Designing a Minibinder for a Plant ACT-like Domain

How does a small protein grip a surface that is part oil, part charge and part bare backbone? The target is an ACT-like domain-containing plant bHLH transcription factor from Pentapetalae. Its site combines a strand edge that offers hydrogen bonds with a helix carrying both hydrophobic and acidic side chains. All the structures and binding effects described here are computed, and none has been measured.

Target sequence: MASKLQKRMTLRRKLHVLKTLTNSKSEVKVEKVGEEFLVRVTCKKGQDVLVSILEAFEEMGLNVLQARVSCNYFLNIEAIVKAQDQGIDVREITQAVHKAIGKQDGEGTQIL

Starting binder: DLLEEARRSRREAKRELVSQGAYFFARARRQALRRAGVDPEEVADDEEAAEEYAEEVLERDPDSDDFEVDFSRSLFLPQ

The predicted pose of the binder on its target:
Amino acid sequence: MASKLQKRMTLRRKLHVLKTLTNSKSEVKVEKVGEEFLVRVTCKKGQDVLVSILEAFEEMGLNVLQARVSCNYFLNIEAIVKAQDQGIDVREITQAVHKAIGKQDGEGTQIL
Amino acid sequence: DLLEEARRSRREAKRELVSQGAYFFARARRQALRRAGVDPEEVADDEEAAEEYAEEVLERDPDSDDFEVDFSRSLFLPQ
Repeated sequence: MASKLQKRMTLRRKLHVLKTLTNSKSEVKVEKVGEEFLVRVTCKKGQDVLVSILEAFEEMGLNVLQARVSCNYFLNIEAIVKAQDQGIDVREITQAVHKAIGKQDGEGTQIL
Repeated sequence: DLLEEARRSRREAKRELVSQGAYFFARARRQALRRAGVDPEEVADDEEAAEEYAEEVLERDPDSDDFEVDFSRSLFLPQ
């Protein structure tokens, strides 16, 4: 099972992800598409990373229409969100996502 | 057996992630209904619905190290 996954990763993708992990960085890309935002995240696996990001969107007044999550060596999240009011831009979303990922340095989400 | 333990650990991580995502969307559904004036006690148990969805996802391919899950508002809101 693990060998099948490794055959499907390109060397380029592996090197990119290793660079991210080596620097303790995540990768966040946000694109505005019409009135929606496509948010793409690649990061280390974490217990509450997905929920922290989704809750950050809710706090900003973004309506999360869809989220696709894939997990292999890393956590990949693609979300489609729509602003409920004006004034939210790509930069604000990008910063909020990075902040939400940074909150994962603390363990112990006990509420579930 | 280290390989078996690794597969078990990945399966548990998958279950946790899917359950958390499903719970978020179920909670968001409940909050939207409450803002629309629907009594939250009249809404189905979102935690139970989230656990059912997580089990469905896990049963699709229980031995896979990889997974992809789509969450959407439509899973938990009327269309």

The 79-residue binder pairs its strand with the target's, through backbone hydrogen bonds to target Ala67, Val69 and Cys71, while its first helix covers the neighbouring side chains. Each mutant is built on and compared with the current lead, initially this starting design.

1. What does glutamate do in place of Gln20? This glutamine, in the binder's first helix, hydrogen-bonds to target Asp48 and rests on Val51. Result: the mutant is expected to be a weaker binder and is dropped. Its position on the target is uncertain, plausibly because the new negative charge repels Asp48.

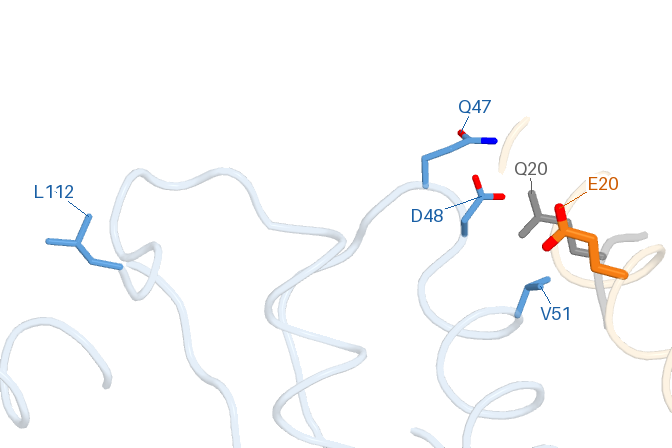
Glutamate in place of Gln20 near target Asp48 and Val51, with the old side chain gray, the new one orange and target residues blue. These views use one predicted model apiece and draw its polar contacts as dashes; the text counts only contacts that most of the models share.

2. What about arginine in place of Gln20, with glutamine in place of Ala28? Gln20 meets target Asp48 and Val51, while Ala28, further along the helix, has no lasting contact. Result: a stronger binder is expected, and it becomes the current lead. Arg20 forms a salt bridge with Asp48 and keeps Val51; Gln28 only grazes target Asn63 and Val64. Charge pairing is the likely benefit, though neither mutation is tested alone.

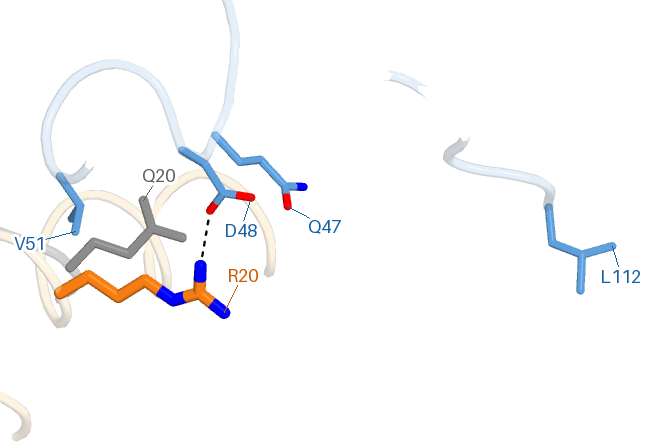
Arginine in place of Gln20, beside target Asp48 and Val51.

3. How do leucine in place of Phe25 and aspartate in place of Glu68 fare? The helix's Phe25 lies against target Leu54, Val64, Gln66 and Ala67, and the strand's Glu68 against target Ser70. Result: this mutant is expected to be a much weaker binder. No reliable complex emerges. Both replacements are smaller, and either could leave a gap.

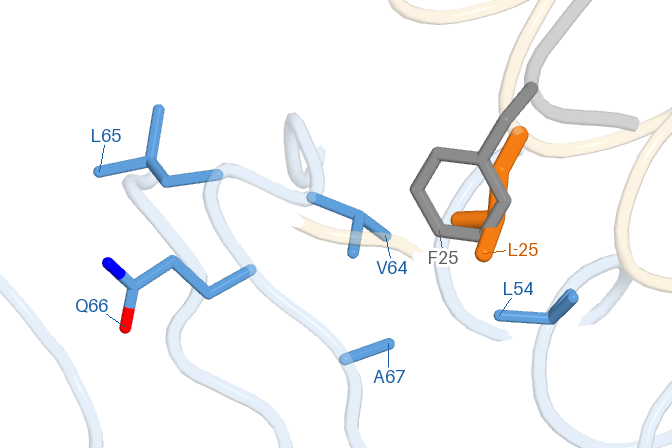
Leucine in place of Phe25, near target Leu54, Val64 and Ala67.

4. What happens with tryptophan in place of both Phe25 and Ser72? Phe25 covers the patch around target Leu54 and Val64, and the strand's Ser72 touches target Gln66. Result: expect a far weaker binder, with no dependable placement on the target. One or both bulky rings may not fit.

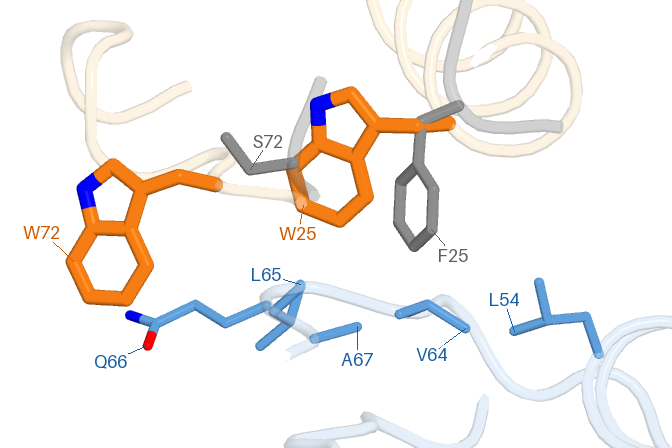
Tryptophan in place of Phe25 and Ser72, with target Leu54, Val64 and Gln66.

5. And arginine in place of Phe25, with valine in place of Phe71? Phe25 sits on that same patch; Phe71 contacts target Val69 and bonds to Ala67 through its backbone. Result: the pair is expected to make a much weaker binder. How it docks is unclear. Removing both rings and adding a charge probably disrupts the hydrophobic centre of the interface.

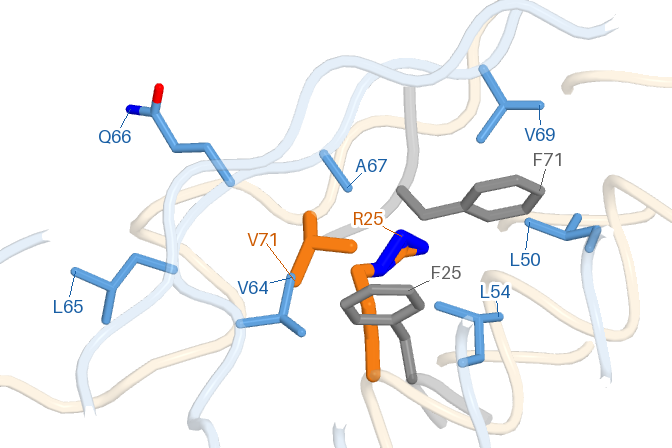
Arginine in place of Phe25 and valine in place of Phe71, near target Leu54, Ala67 and Val69.

6. What comes of glutamine in place of Glu68 and tyrosine in place of Phe71? These strand residues lean on target Ser70 and Val69, respectively. Result: the expectation is a weaker binder. Gln68 adds contact with target Arg68, and Tyr71 keeps its backbone bond, but binder Phe25 loses target Gln66. The contacts give no clear explanation, though losing a charge opposite Arg68 or burying a hydroxyl could be costly.

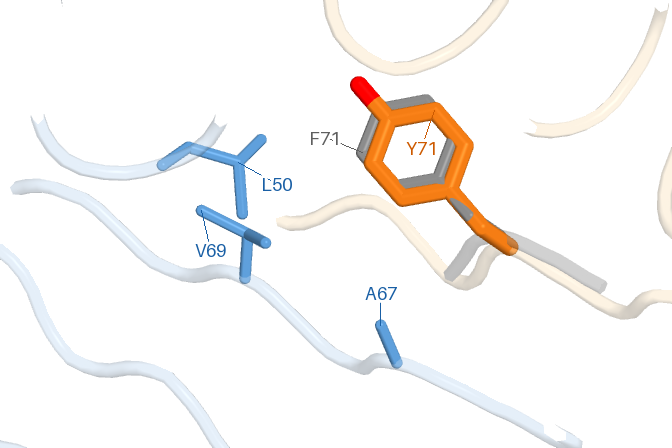
Tyrosine in place of Phe71, beside target Leu50, Ala67 and Val69.

7. What does leucine do in place of Ala32? This first-helix alanine makes no regular contact with the target. Result: the mutant is expected to be a stronger binder and takes over as the current lead. Leu32 also stays clear, but binder Arg73 now lies against target Val64 and Leu65 and bonds to the Leu65 backbone. The effect seems indirect, perhaps through packing within the binder.

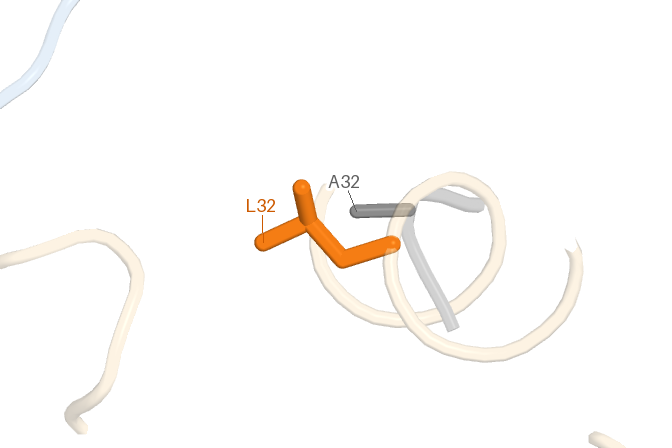
Leucine in place of Ala32, with no target residue near enough to draw.

8. How about tryptophan in place of Asp66 and leucine in place of Arg73? These loop residues flank the binder's strand, Asp66 touching target Asn72 and Arg73 engaging Val64 and Leu65. Result: a far weaker binder is expected. Trp66 keeps Asn72, but Leu73 merely skims its partners and lacks the backbone bond. That end of the strand pairing may loosen, although Trp66 could also contribute.

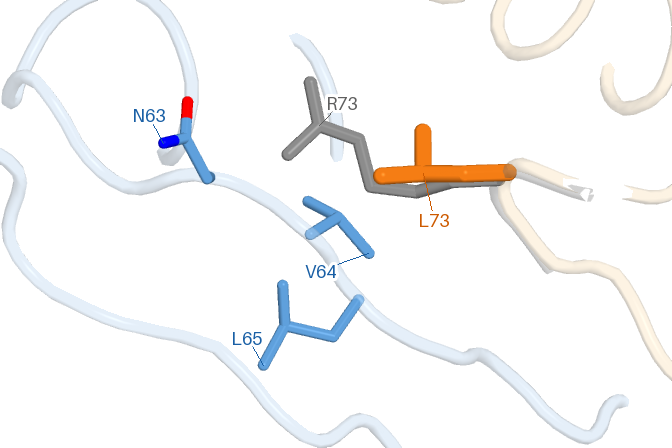
Leucine in place of Arg73, near target Asn63, Val64 and Leu65.

9. What follows from glutamate in place of Leu17? This helix leucine lightly brushes target Gly46, Leu50, Val69 and Leu75. Result: the mutant is expected to be a much weaker binder. Glu17 presses against Leu50, and binder Phe24 and Arg73 lose target Val64. A carboxylate likely pays heavily for giving up water in such oily surroundings.

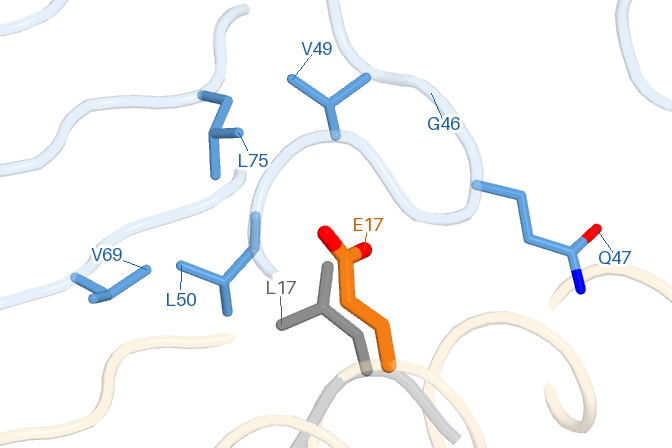
Glutamate in place of Leu17, among target Leu50, Val69 and Leu75.

10. What about arginine in place of Glu16 and leucine in place of Ser74? The helix's Glu16 sits near the like-charged target Asp48, while the loop's Ser74 has no steady partner. Result: this is expected to be a weaker binder. Neither new side chain settles on the target, and binder Arg73 loses its backbone bond to target Leu65. Leu74 may disturb that loop, but its effect is not isolated.

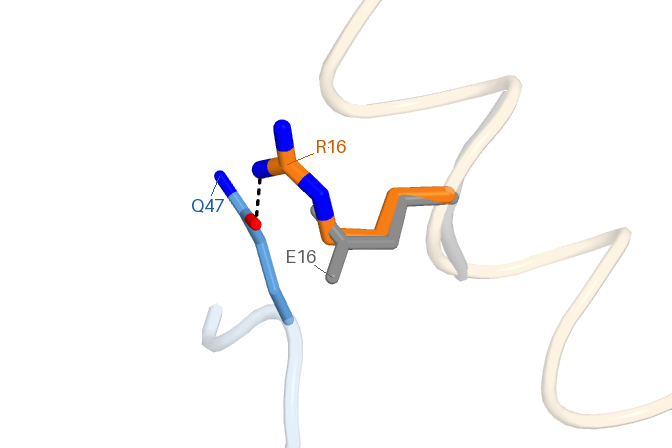
Arginine in place of Glu16, near target Gln47.

11. How does glutamate in place of Leu17 behave alongside tyrosine in place of Glu47? Leu17 skims the patch around target Leu50; Glu47, in the binder's second helix, has no stable target contact. Result: expect a much weaker binder. Glu17 meets Leu50, Tyr47 finds no partner, and binder Glu68 loses its salt bridge to target Arg68. Glu17 is the likely cause, given its effect alone.

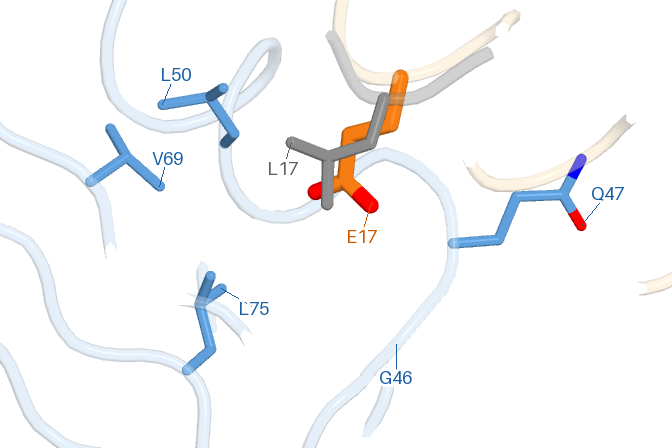
Glutamate in place of Leu17, with target Gly46, Leu50 and Leu75.

12. What happens with arginine in place of Glu16 and serine in place of Asp70? Glu16 lies near target Asp48, and the strand's Asp70 forms a salt bridge with target Arg68. Result: the mutant is expected to be a stronger binder, making it the current lead. Arg16 now pairs with Asp48 and contacts target Gln47, while Ser70 only just reaches Arg68. Binder Leu17 and Phe71 settle onto target Leu50. Turning repulsion into attraction may help, but Arg16 formed no such bridge in mutant 10, so the credit belongs to the pair.

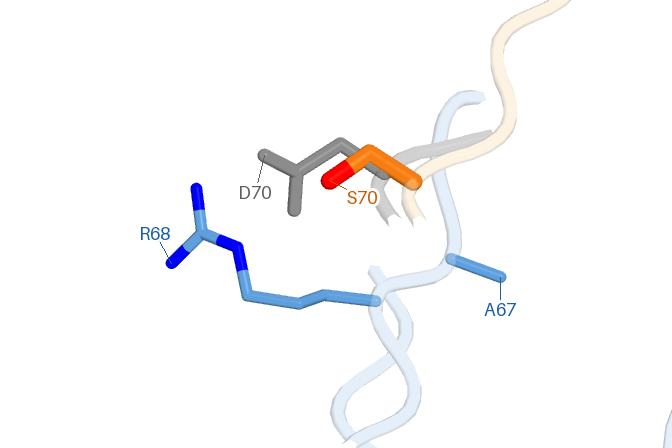
Serine in place of Asp70, beside target Ala67 and Arg68.

13. What of glutamate in place of Leu17 with glutamine in place of Arg20? Leu17 now rests on target Gln47, Leu50 and Leu75, and Arg20 on Asp48 and Val51. Result: a much weaker binder is expected, with no trustworthy docked arrangement. Burying an acid while removing a salt bridge probably unsettles the helix's fit.

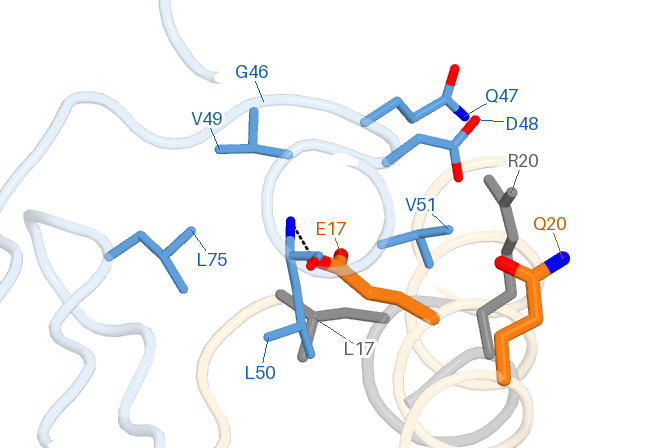
Glutamate in place of Leu17 and glutamine in place of Arg20, near target Asp48, Leu50 and Val51.

14. How do alanine in place of Gly21 and asparagine in place of Asp61 fare? The helix's Gly21 grazes target Leu50, Val51 and Leu54; the loop's Asp61 has no regular target contact. Result: together they are expected to give a far weaker binder. Ala21 still brushes Leu50 and Leu54, and Asn61 stays clear, but binder Arg16 and Arg20 both lose their bridges to target Asp48. The added methyl may shift the helix.

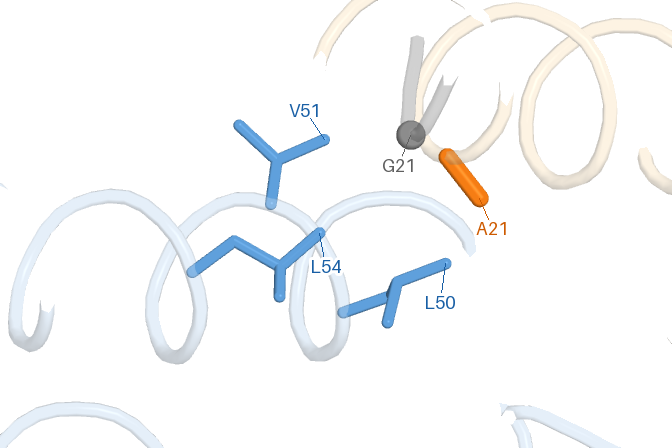
Alanine in place of Gly21, facing target Leu50, Val51 and Leu54.

15. What does glutamate in place of Leu17 do by itself in the current lead? The leucine contacts target Gln47, Leu50 and Leu75. Result: again, the expectation is a much weaker binder. Glu17 keeps only Leu50, and binder Arg16 loses Gln47. Even with arginines nearby, the position appears poorly suited to an acid.

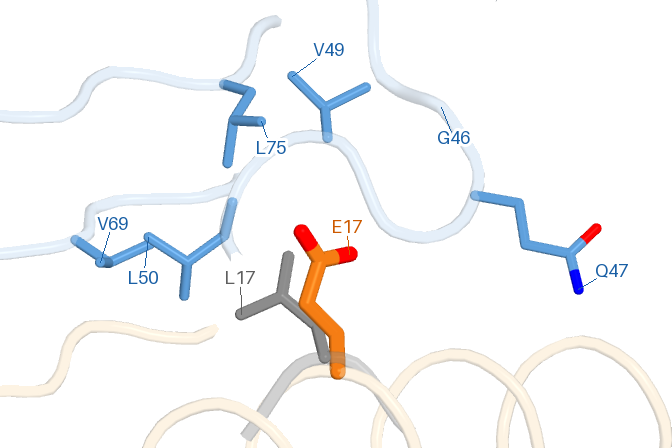
Glutamate in place of Leu17, near target Gln47, Leu50 and Leu75.

16. And alanine in place of Gly21 alone? The glycine faces target Leu50, Val51 and Leu54. Result: this mutant is expected to be a far weaker binder. Ala21 brushes only Leu50, while binder Arg16, Leu17 and Phe25 lose target Asp48, Leu50 and Val64, respectively. Alanine normally suits helices better, but here glycine's lack of a side chain probably permits a close approach.

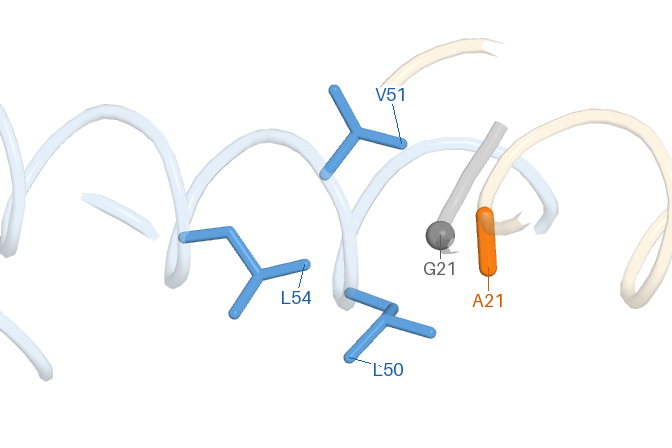
Alanine in place of Gly21, opposite target Leu50, Val51 and Leu54.

17. What comes of aspartate in place of Phe67 and methionine in place of Phe71? These strand residues bond to the backbones of target Cys71 and Ala67, respectively, and their rings cover Cys71, Leu50 and Ala67. Result: a much weaker binder is expected. The complex cannot be modelled with confidence. Both rings are gone, and aspartate, a poor strand former, may also undermine the pairing.

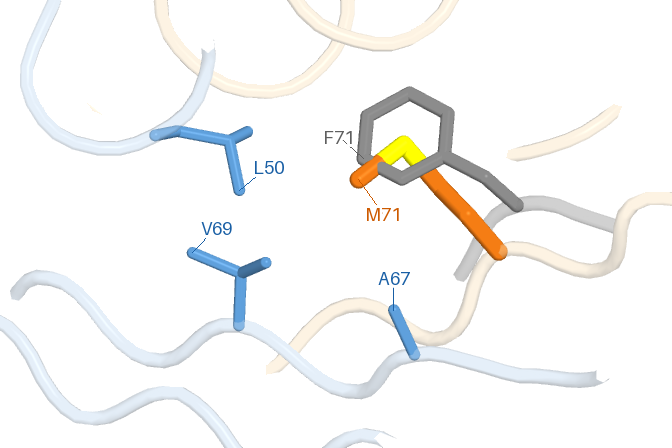
Methionine in place of Phe71, near target Leu50, Ala67 and Val69.

The best design is mutant 12, which carries Arg16, Arg20, Gln28, Leu32 and Ser70. It has a confidently modelled interface and is expected to be a much stronger binder than the starting design.

Final binder: DLLEEARRSRREAKRRLVSRGAYFFARQRRQLLRRAGVDPEEVADDEEAAEEYAEEVLERDPDSDDFEVSFSRSLFLPQ

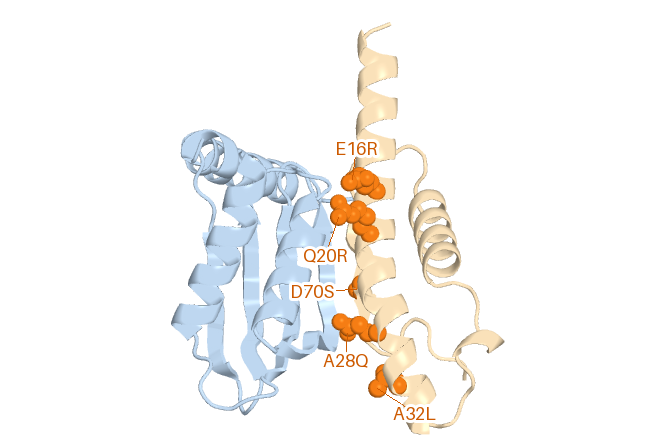
The final complex, with the target pale blue, the binder pale orange and side chains that differ from the start as orange spheres.

So what does this target want? The predictions favor a binder whose residues 67, 69, 71 and 73 pair with the target's backbone. Above that strand, they favor hydrophobic cover: binder Leu17 and Phe71 on target Leu50, Phe24 and Phe25 on Leu54 and Val64, and Phe67 on Cys71. Glycine at binder position 21 appears to let the helix sit close.

Around the rim, the favored design matches charges: binder Arg16 and Arg20 with target Asp48, Arg27 with Glu58, and Glu68 with Arg68. It also keeps leucine at 32, away from the target, and accepts serine at 70. The predictions argue against acids at binder positions 17 and 20, and against even a methyl at 21. Replacing Phe25, Phe67, Phe71 or Arg73 also looks risky, though each was changed only alongside another mutation.